# A nanobody against a cytochrome c biogenesis protein

The starting design was a nanobody that sat with its CDR3 loop along a strand of its target, a cytochrome c biogenesis protein from Oceanospirillaceae. All structures and binding effects here were predicted by computation, not measured in experiments.

Target: MMKHWLFTLLLSVLVSTQASALEVGEALPQDLHQELFGDADVVYVVDFFAQWCVSCRIELPEINQLFNQLKDNSQVRFVGVDVDEDVAVAEAFQRSLGLEFPIVNDTQGRVIGAFAPLGMPALYYVVNGQIKGRRLGAIPHIDDVIRSDIQQLGVSL

Starting nanobody: QVQLQESGGGLVQAGGSLRLSCAASAADFEKLYLGWYRQAPGKERAAAAAADPYGDTTAADSVKGRFTISRDNAKNTVYLQMNSLKPEDTAVYYCAALGQGVDGKDYWGQGTQVTVSS

Here is the predicted structure of the unmutated complex.
């Protein structure tokens, strides 16, 4: 069920009790882990963004450049998560920035709901279904920051 | 390391206002991702508002339009302005600095009680 039950449509309390940000060291739900982040011992760089996120526009070109530098590296995977509810808006935004990394169009909020970031931009490192680190908010030179972080996680660059 | 100290909690009538302050002892305070969280009786801790280092802020849907987070990097202080308070806003409010990077650590204040009476 998408929400807490149609007969009590205004009752959103149970969703609020699950609104805590996913902390470093916590495991993703197994279905999400297997579906999107299933390769063992691969570092997933998971980046949440939306068309309306001003700071995302600053970071996304740098992340895209890093992806292109690392796309043949078997130890790392990039997963963009576009949280715009309108797929046409999402795809137009992605094209306007020339984004080339894999992107999930999370129009129903399933993926972002599992991570529950407090705001955007939000970037996570996932290994074997567990959160190994995160970068929250706008980060200058995010490409260099990600490079250093994934090296710390064992990626050979 | 980061140390956080909240102040400004108390008892307030419904419809009233309250301003929480959080003084931080931190190197590079301006780089921190800062938040206000709350824990109502019998509930898990939940985010109320957050401020990133870039100046972007967010607020939970339940407090949007009523609560405003702000930060003063010169004073190493983060604030939560709470307006139009409701009994549902009764909780212990925590200031937090969320860890960044690989194995980044979260830091929490001790909490300050806010009680909103009818």
């Amino acid at each position: 069920m998408m929400k807490h039950w149609l007969f009590t449509l205004l009752l959103s309390v149970l969703v609020s009790t699950q609104a805590s940000a996913l902390e470093v060291g916590e495991a993703l739900p197994q279905d999400l882990h297997q579906e999107l982040f299933g390769d063992a011992d691969v570092v997933y760089v998971v980046d949440f963004f939306a068309q309306w996120c001003v700071s995302c526009r600053i970071e996304l070109p740098e992340i895209n450049q890093l992806f292109n530098q690392l796309k043949d590296n078997s130890q790392v995977r990039f997963v963009g998560v576009d949280v715009d509810e309108d797929v046409a808006v999402a795809e137009a935004f992605q094209r306007s920035l020339g984004l080339e990394f894999p992107i999930v169009n999370d129009t129903q909020g399933r993926v972002i709901g599992a991570f529950a970031p407090l705001g955007m931009p939000a970037l996570y490192y996932v290994v074997n279904g567990q959160i190994k680190g995160r970068r929250l908010g706008a980060i200058p030179h995010i490409d260099d920051v990600i490079r250093s972080d994934i090296q710390q996680l064992g990626v050979s660059l | 390391q980061v140390q956080l100290q909240e102040s400004g909690g108390g008892l307030v009538q419904a419809g009233g206002s309250l301003r929480l302050s959080c003084a931080a002892s931190a190197a590079d305070f301006e780089k921190l991702y800062l938040g206000w969280y709350r824990q109502a009786p019998g509930k898990e801790r939940a985010a109320a508002a957050a401020a990133d280092p870039y100046g972007d802020t967010t607020a939970a849907d339940s407090v949007k339009g009523r609560f405003t987070i702000s930060r003063d990097n010169a004073k190493n202080t983060v604030y939560l302005q709470m307006n139009s308070l409701k009994p549902e806003d009764t909780a212990v409010y925590y200031c937090a600095a969320l860890g960044q990077g690989v194995d980044g650590k979260d830091y929490w204040g001790q909490g300050t009680q806010v009680t909103v009476s009818s």

Numbering runs sequentially along each chain, not by an antibody scheme. CDR3 residues 99 to 103 made hydrogen bonds with the target strand from Lys132 to Leu136, and the binder's Asp106 formed a salt bridge with target Arg134. The binder's Val102 rested on a neighbouring helix, while its Tyr33, Tyr37, Ala47 and Ala50 gathered around Leu118 in a target loop. Each design was compared with its parent, the best design up to that point.

1. Leu98Pro and Asp103Gly, both in CDR3, improved predicted binding. Leu98 had touched target Leu136; proline kept that contact and added Leu118, while Gly103 preserved the backbone hydrogen bond to target Lys132. Around Leu118, the binder gained a hydrogen bond from Tyr37 and a contact from Trp108, but lost those from Ala47 and Ala50. Proline may have settled the loop against these leucines, though neither swap was tested alone. Both were carried forward.

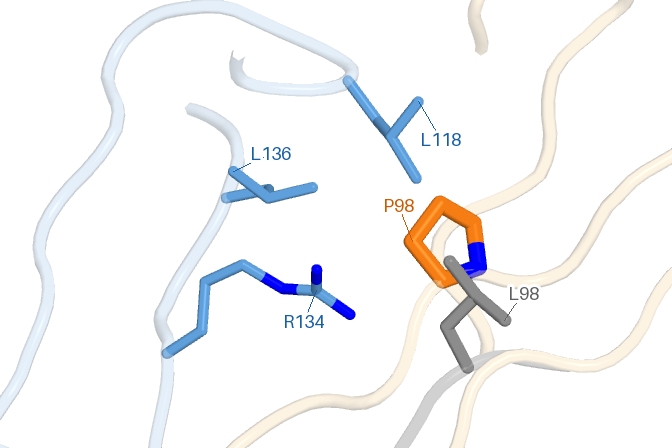
Leu98Pro beside target Leu118, Arg134 and Leu136, with the old side chain gray, the new one orange and target residues blue. In every panel, a dashed line is a polar contact in that particular model; the text follows the consensus of the predictions, so the two can differ.

2. With Gly99Trp and Gln100Glu in CDR3, predicted affinity was much lower. Trp99 retained glycine's backbone hydrogen bond to target Arg134. Glu100 still touched target Leu136, but lost glutamine's hydrogen bond to that residue's backbone and its contact with Arg135. Glutamate lacks the amide's hydrogen-bond donor, which could explain the loss, although the bulky tryptophan may have contributed.

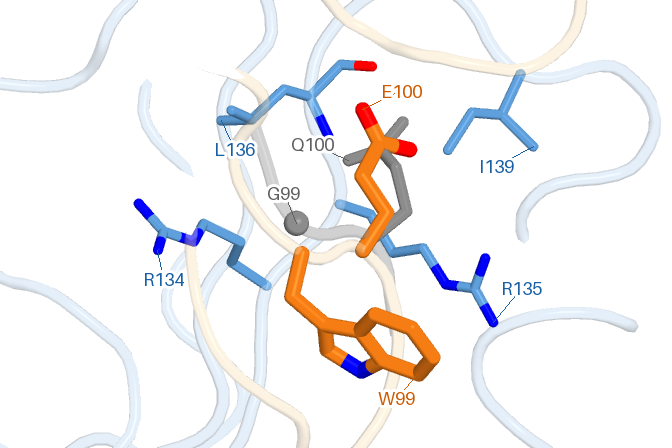
Gly99Trp and Gln100Glu with target Arg134, Arg135, Leu136 and Ile139.

3. Gly103Ser was predicted to be damaging. Glycine had made a backbone hydrogen bond with target Lys132, whereas serine found no lasting contact. The loop may have benefited from glycine's flexibility, but the original aspartate had also made this bond, so a side chain did not in itself prevent it.

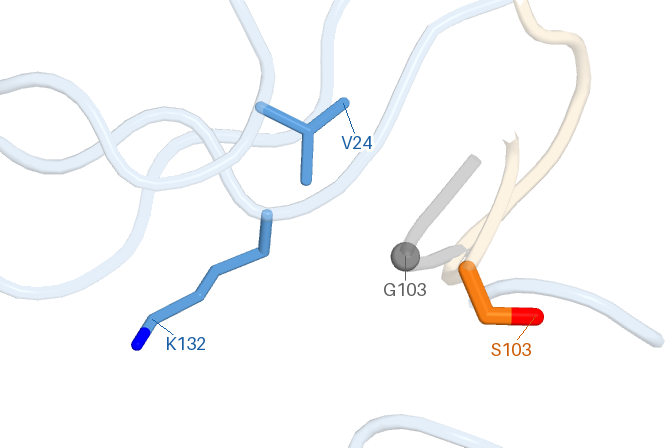
Gly103Ser near target Val24 and Lys132.

4. Gly104Tyr, one step further along CDR3, gave higher predicted affinity. Glycine had only grazed target Val24. Tyrosine lay against Val24, Ile131, Gly133 and Arg134, its broad ring presumably covering surface that glycine had left open. This design became the parent.

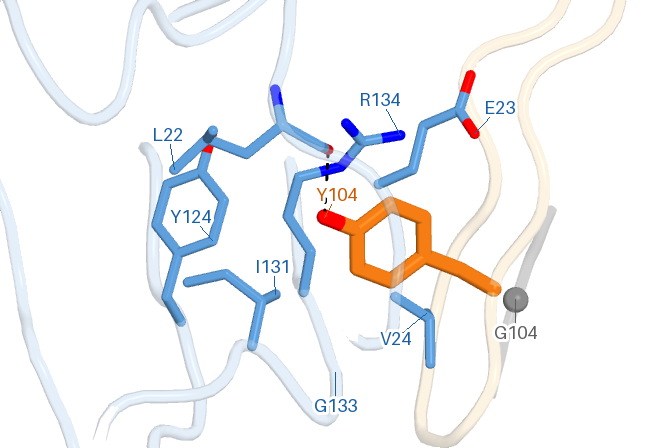
Gly104Tyr among target residues including Val24, Ile131, Gly133 and Arg134.

5. Pairing Glu30Asp in CDR1 with Thr58Tyr in CDR2 reduced predicted binding. Neither acid at position 30 engaged the target. Tyr58 reached target Leu118 and Gly119, which threonine had not, and the binder's Tyr33, Ala47 and Ala50 also met Leu118. However, its Tyr37 lost the hydrogen bond to Leu118 and its Trp108 lost contact there, perhaps a poor exchange.

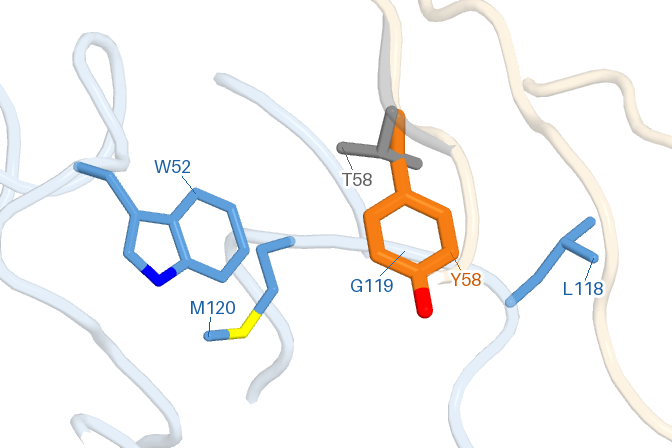
Thr58Tyr with target Trp52, Leu118, Gly119 and Met120, the old binder overlaid on the new pose.

6. The design carrying Gly101Leu and Tyr104Phe was predicted to bind far more weakly. It could not be placed reliably on the target, so its contacts were unknown. In the parent, Gly101 had paired backbone to backbone with target Arg134, beside the patch covered by Tyr104. Added bulk at 101, the missing hydroxyl at 104, or both could have been responsible.

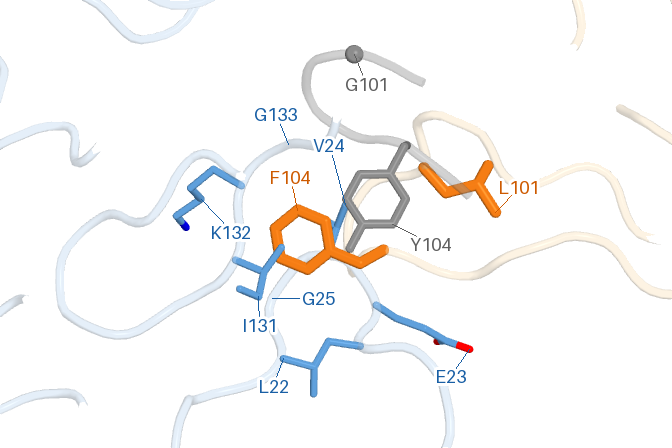
Gly101Leu and Tyr104Phe overlaid on the parent's pose, near target Leu22 to Gly25 and Ile131 to Gly133.

7. Thr58Tyr on its own lowered predicted affinity. The ring touched target Gly119, where threonine had made no contact, and the binder's Ala47 regained Leu118. These gains did not explain the decline, but the result suggested that this swap had also been the liability in design 5.

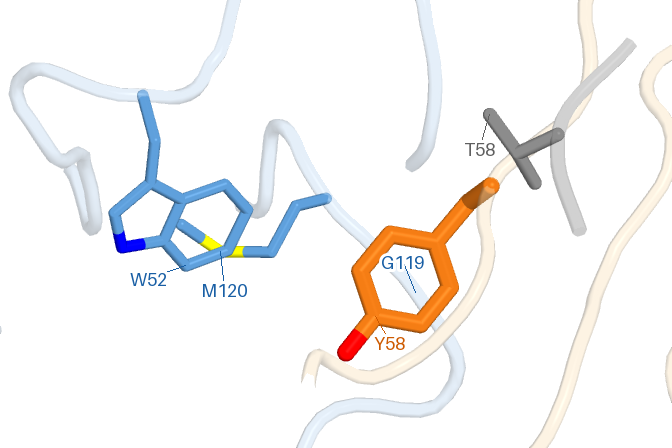
Thr58Tyr near target Trp52, Gly119 and Met120.

8. Gln100Trp was predicted to be severely damaging, and no dependable binding arrangement emerged. Glutamine had lain along target Arg135 and Leu136 while hydrogen bonding to the Leu136 backbone. A large, rigid indole probably could not reproduce that fit. Together with design 2, this pointed to a need for a slender, neutral amide.

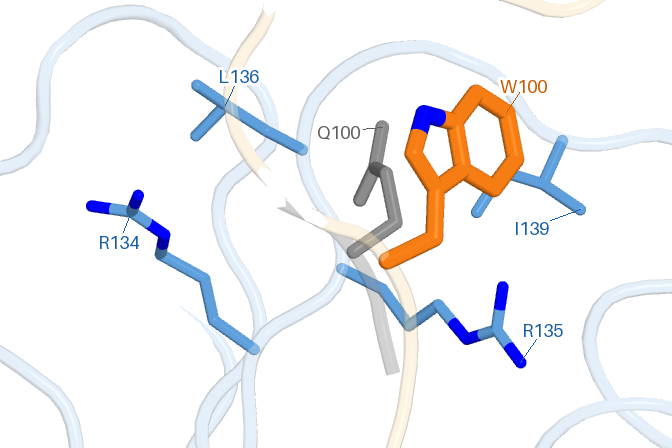
Gln100Trp with target Arg134, Arg135, Leu136 and Ile139.

9. Val102Thr with Tyr104Phe sharply reduced predicted binding. Valine had rested on Asp149, Gln152 and Leu153 of the target helix; the more polar threonine left them. The nanobody moved, with Phe104 now against target Tyr125, Gly133, Arg135 and Asp149, and the binder's Gly99 bonding to Arg135 instead of Arg134. CDR2 picked up contacts, but CDR3 appeared to have slipped along the strand, and neither swap could be singled out.

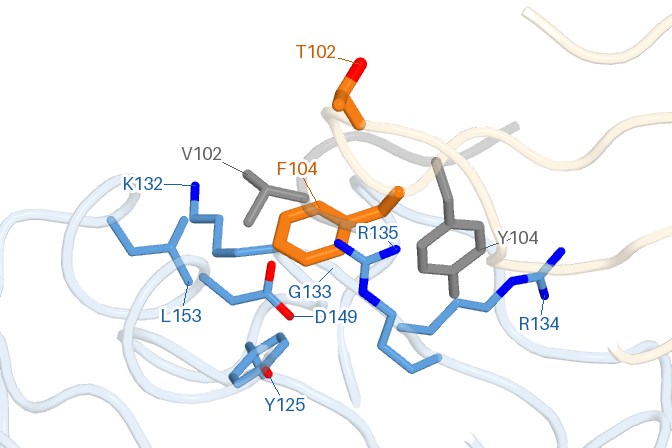
Val102Thr and Tyr104Phe with target residues including Tyr125, Gly133, Arg135, Asp149 and Leu153.

10. After Tyr104Leu, predicted affinity was much lower. Leucine merely brushed target Val24, giving up tyrosine's contacts with Ile131, Gly133 and Arg134. The binder's Val102 gained target Tyr125, but its Trp108 lost Leu118. Hydrophobicity alone seemed insufficient at this position.

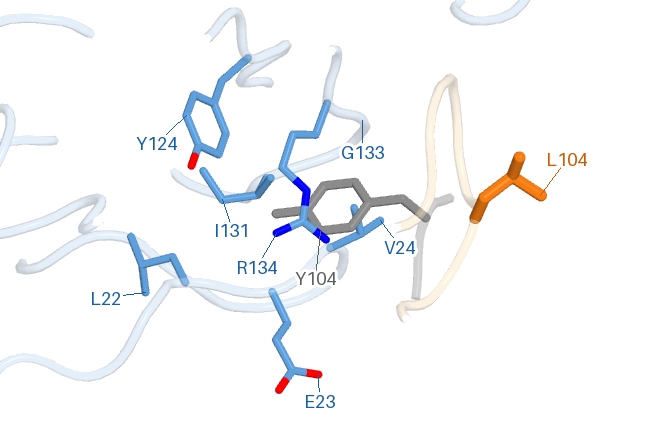
Tyr104Leu near target residues including Val24, Ile131, Gly133 and Arg134.

11. Glu30Asp alone left predicted binding essentially unchanged. This CDR1 position stayed clear of the target with either side chain, consistent with Thr58Tyr having caused the decline in design 5. The parent kept Glu30.

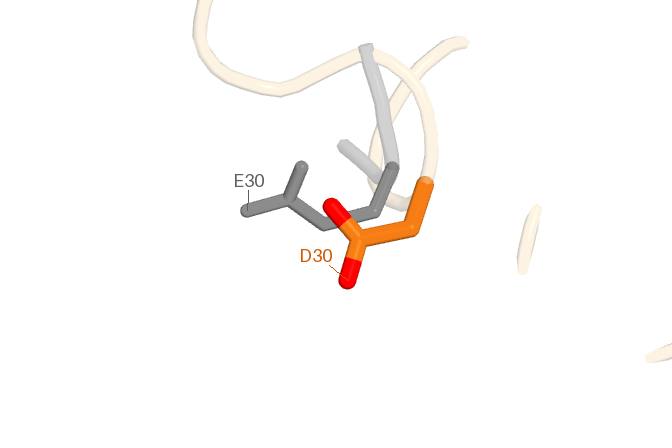
Glu30Asp, with no target residue close enough to be drawn.

12. Asp106Glu in CDR3 was predicted to be highly damaging. The salt bridge to target Arg134 survived, but the longer acid lay near the negative charge of target Glu23. The nanobody also changed position, and its Trp108 lost Leu118. Because the starting design's aspartate had been near Glu23 too, the extra length may have mattered more than repulsion alone.

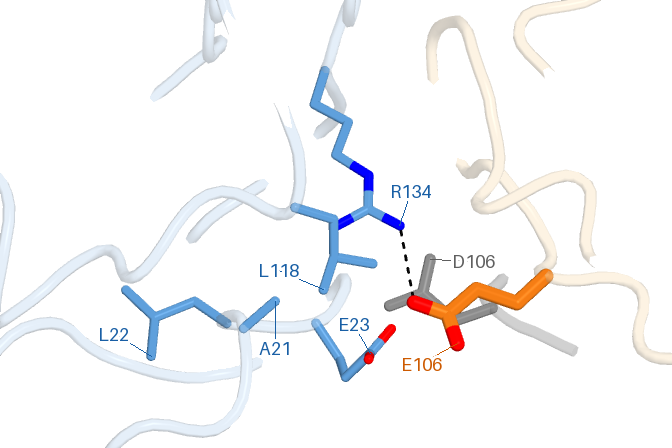
Asp106Glu with target Ala21, Leu22, Glu23, Leu118 and Arg134.

13. With Val102Thr and Tyr104Ser, the nanobody was predicted to bind more weakly. This time Thr102 stayed on the target helix, touching Asp149 and Leu153 and hydrogen bonding to Gln152. Ser104 only skimmed target Val24, so losing the ring was a plausible cost. The contacts did not make clear why this pair suffered less than Tyr104Leu alone.

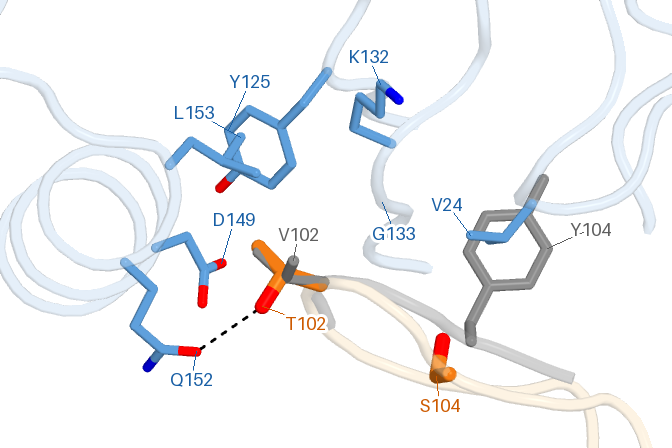
Val102Thr and Tyr104Ser with target residues including Val24, Asp149, Gln152 and Leu153.

14. Asp56Ile in CDR2 and Gly101Asp in CDR3 greatly reduced predicted binding. Asp56 had lightly touched target Ser55 and Ala138, whereas isoleucine met target Val54. Asp101 kept the backbone bond to target Arg134 and added a salt bridge with Arg135, but it also approached the like charge of Asp149. Repulsion or crowding may have outweighed the bridge, though the swap at 56 could share the blame.

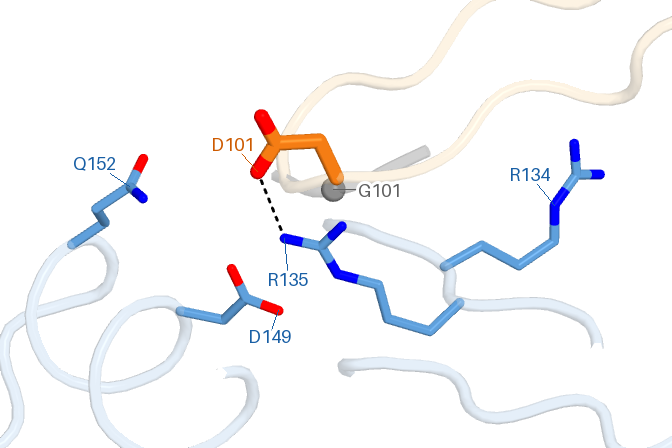
Gly101Asp with target Arg134, Arg135, Asp149 and Gln152.

15. Pro98Tyr together with Val102Tyr gave far lower predicted affinity, and the complex could not be modelled with confidence. Proline had fitted against target Leu118 and Leu136, and valine against the helix. Either site may have been too tight for an aromatic ring.

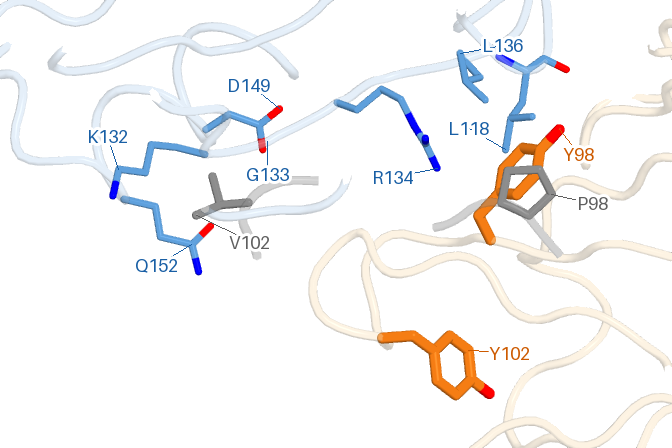
Pro98Tyr and Val102Tyr overlaid on the parent's pose, with target residues including Leu118, Leu136, Asp149 and Gln152.

16. Gly101Tyr and Gly103Leu were predicted to be very damaging as a pair, leaving the nanobody's position uncertain. The glycines had made backbone hydrogen bonds with target Arg134 and Lys132, respectively. Large side chains may have obstructed that close approach or changed the loop's shape.

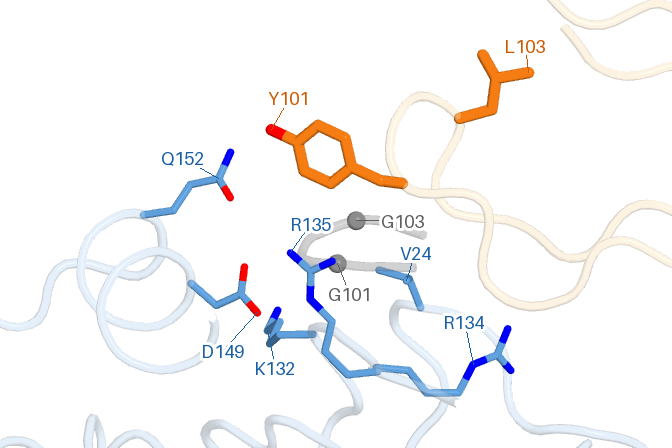
Gly101Tyr and Gly103Leu overlaid on the parent's pose, with target residues including Lys132, Arg134, Arg135 and Asp149.

17. Tyr54Asp and Thr58Tyr, both in CDR2, were predicted to be advantageous. Asp54 gave up tyrosine's contacts with target Ile139 and Pro140, while Tyr58 reached Gly119. The nanobody resettled: its Tyr33 lay against target Leu118 and bonded to that backbone, and its Tyr37 moved its hydrogen bond to target Ala116. The binder's Gly103 lost its bond to Lys132, and its Tyr104 left Val24. Since Thr58Tyr alone had lowered predicted affinity, replacing Tyr54 probably permitted the new fit, although Tyr54Asp was never tested alone. Both swaps were kept.

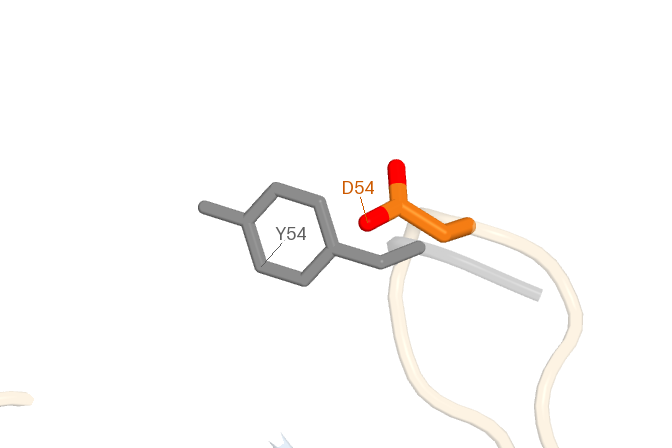
Tyr54Asp, with the old binder overlaid on the new pose and no target residue close enough to be drawn.

Design 17 was the best overall, carrying Tyr54Asp, Thr58Tyr, Leu98Pro, Asp103Gly and Gly104Tyr. Its interface was modelled with confidence, and it was predicted to bind far more tightly than the starting design.

Final nanobody: QVQLQESGGGLVQAGGSLRLSCAASAADFEKLYLGWYRQAPGKERAAAAAADPDGDTYAADSVKGRFTISRDNAKNTVYLQMNSLKPEDTAVYYCAAPGQGVGYKDYWGQGTQVTVSS

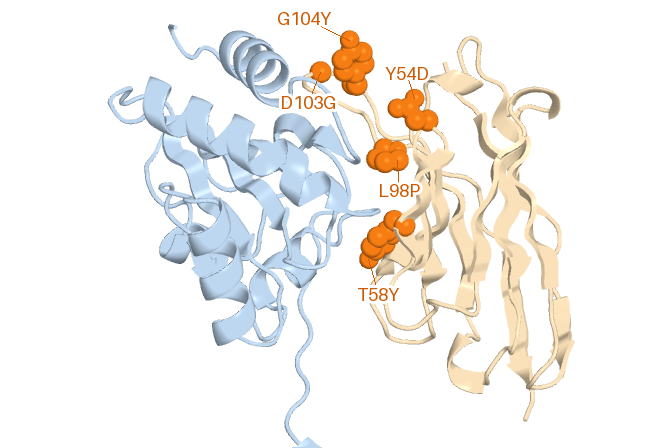
The final complex, with the target pale blue, the binder pale orange and side chains that differ from the start as orange spheres.

The predictions favored a CDR3 lying close along the target strand from Arg134 to Leu136. That meant glycines at binder positions 99 and 101 for backbone hydrogen bonds, Gln100 to bond with target Leu136, a compact Val102 against the helix, and the short acid Asp106 to pair with target Arg134. Glycine at 103 and tyrosine at 104 beat the alternatives tried, though neither held a firm contact in the final arrangement.

The other favored anchor was target Leu118, enclosed by the binder's Tyr33, Tyr37, Ala47, Ala50 and Pro98, with the tyrosines also bonding to that loop's backbone. Framework residues Glu44, Arg45 and Trp108 extended the interface over the target's stretch from Gln18 to Glu23. Tyrosine at binder position 58 was favored only alongside Asp54.

The predictions argued against bulky side chains at binder positions 98 to 103, new acids at 100 or 101, and a longer acid at 106, although much of that evidence came from paired swaps. An added contact, even a salt bridge, was not enough to ensure higher predicted affinity.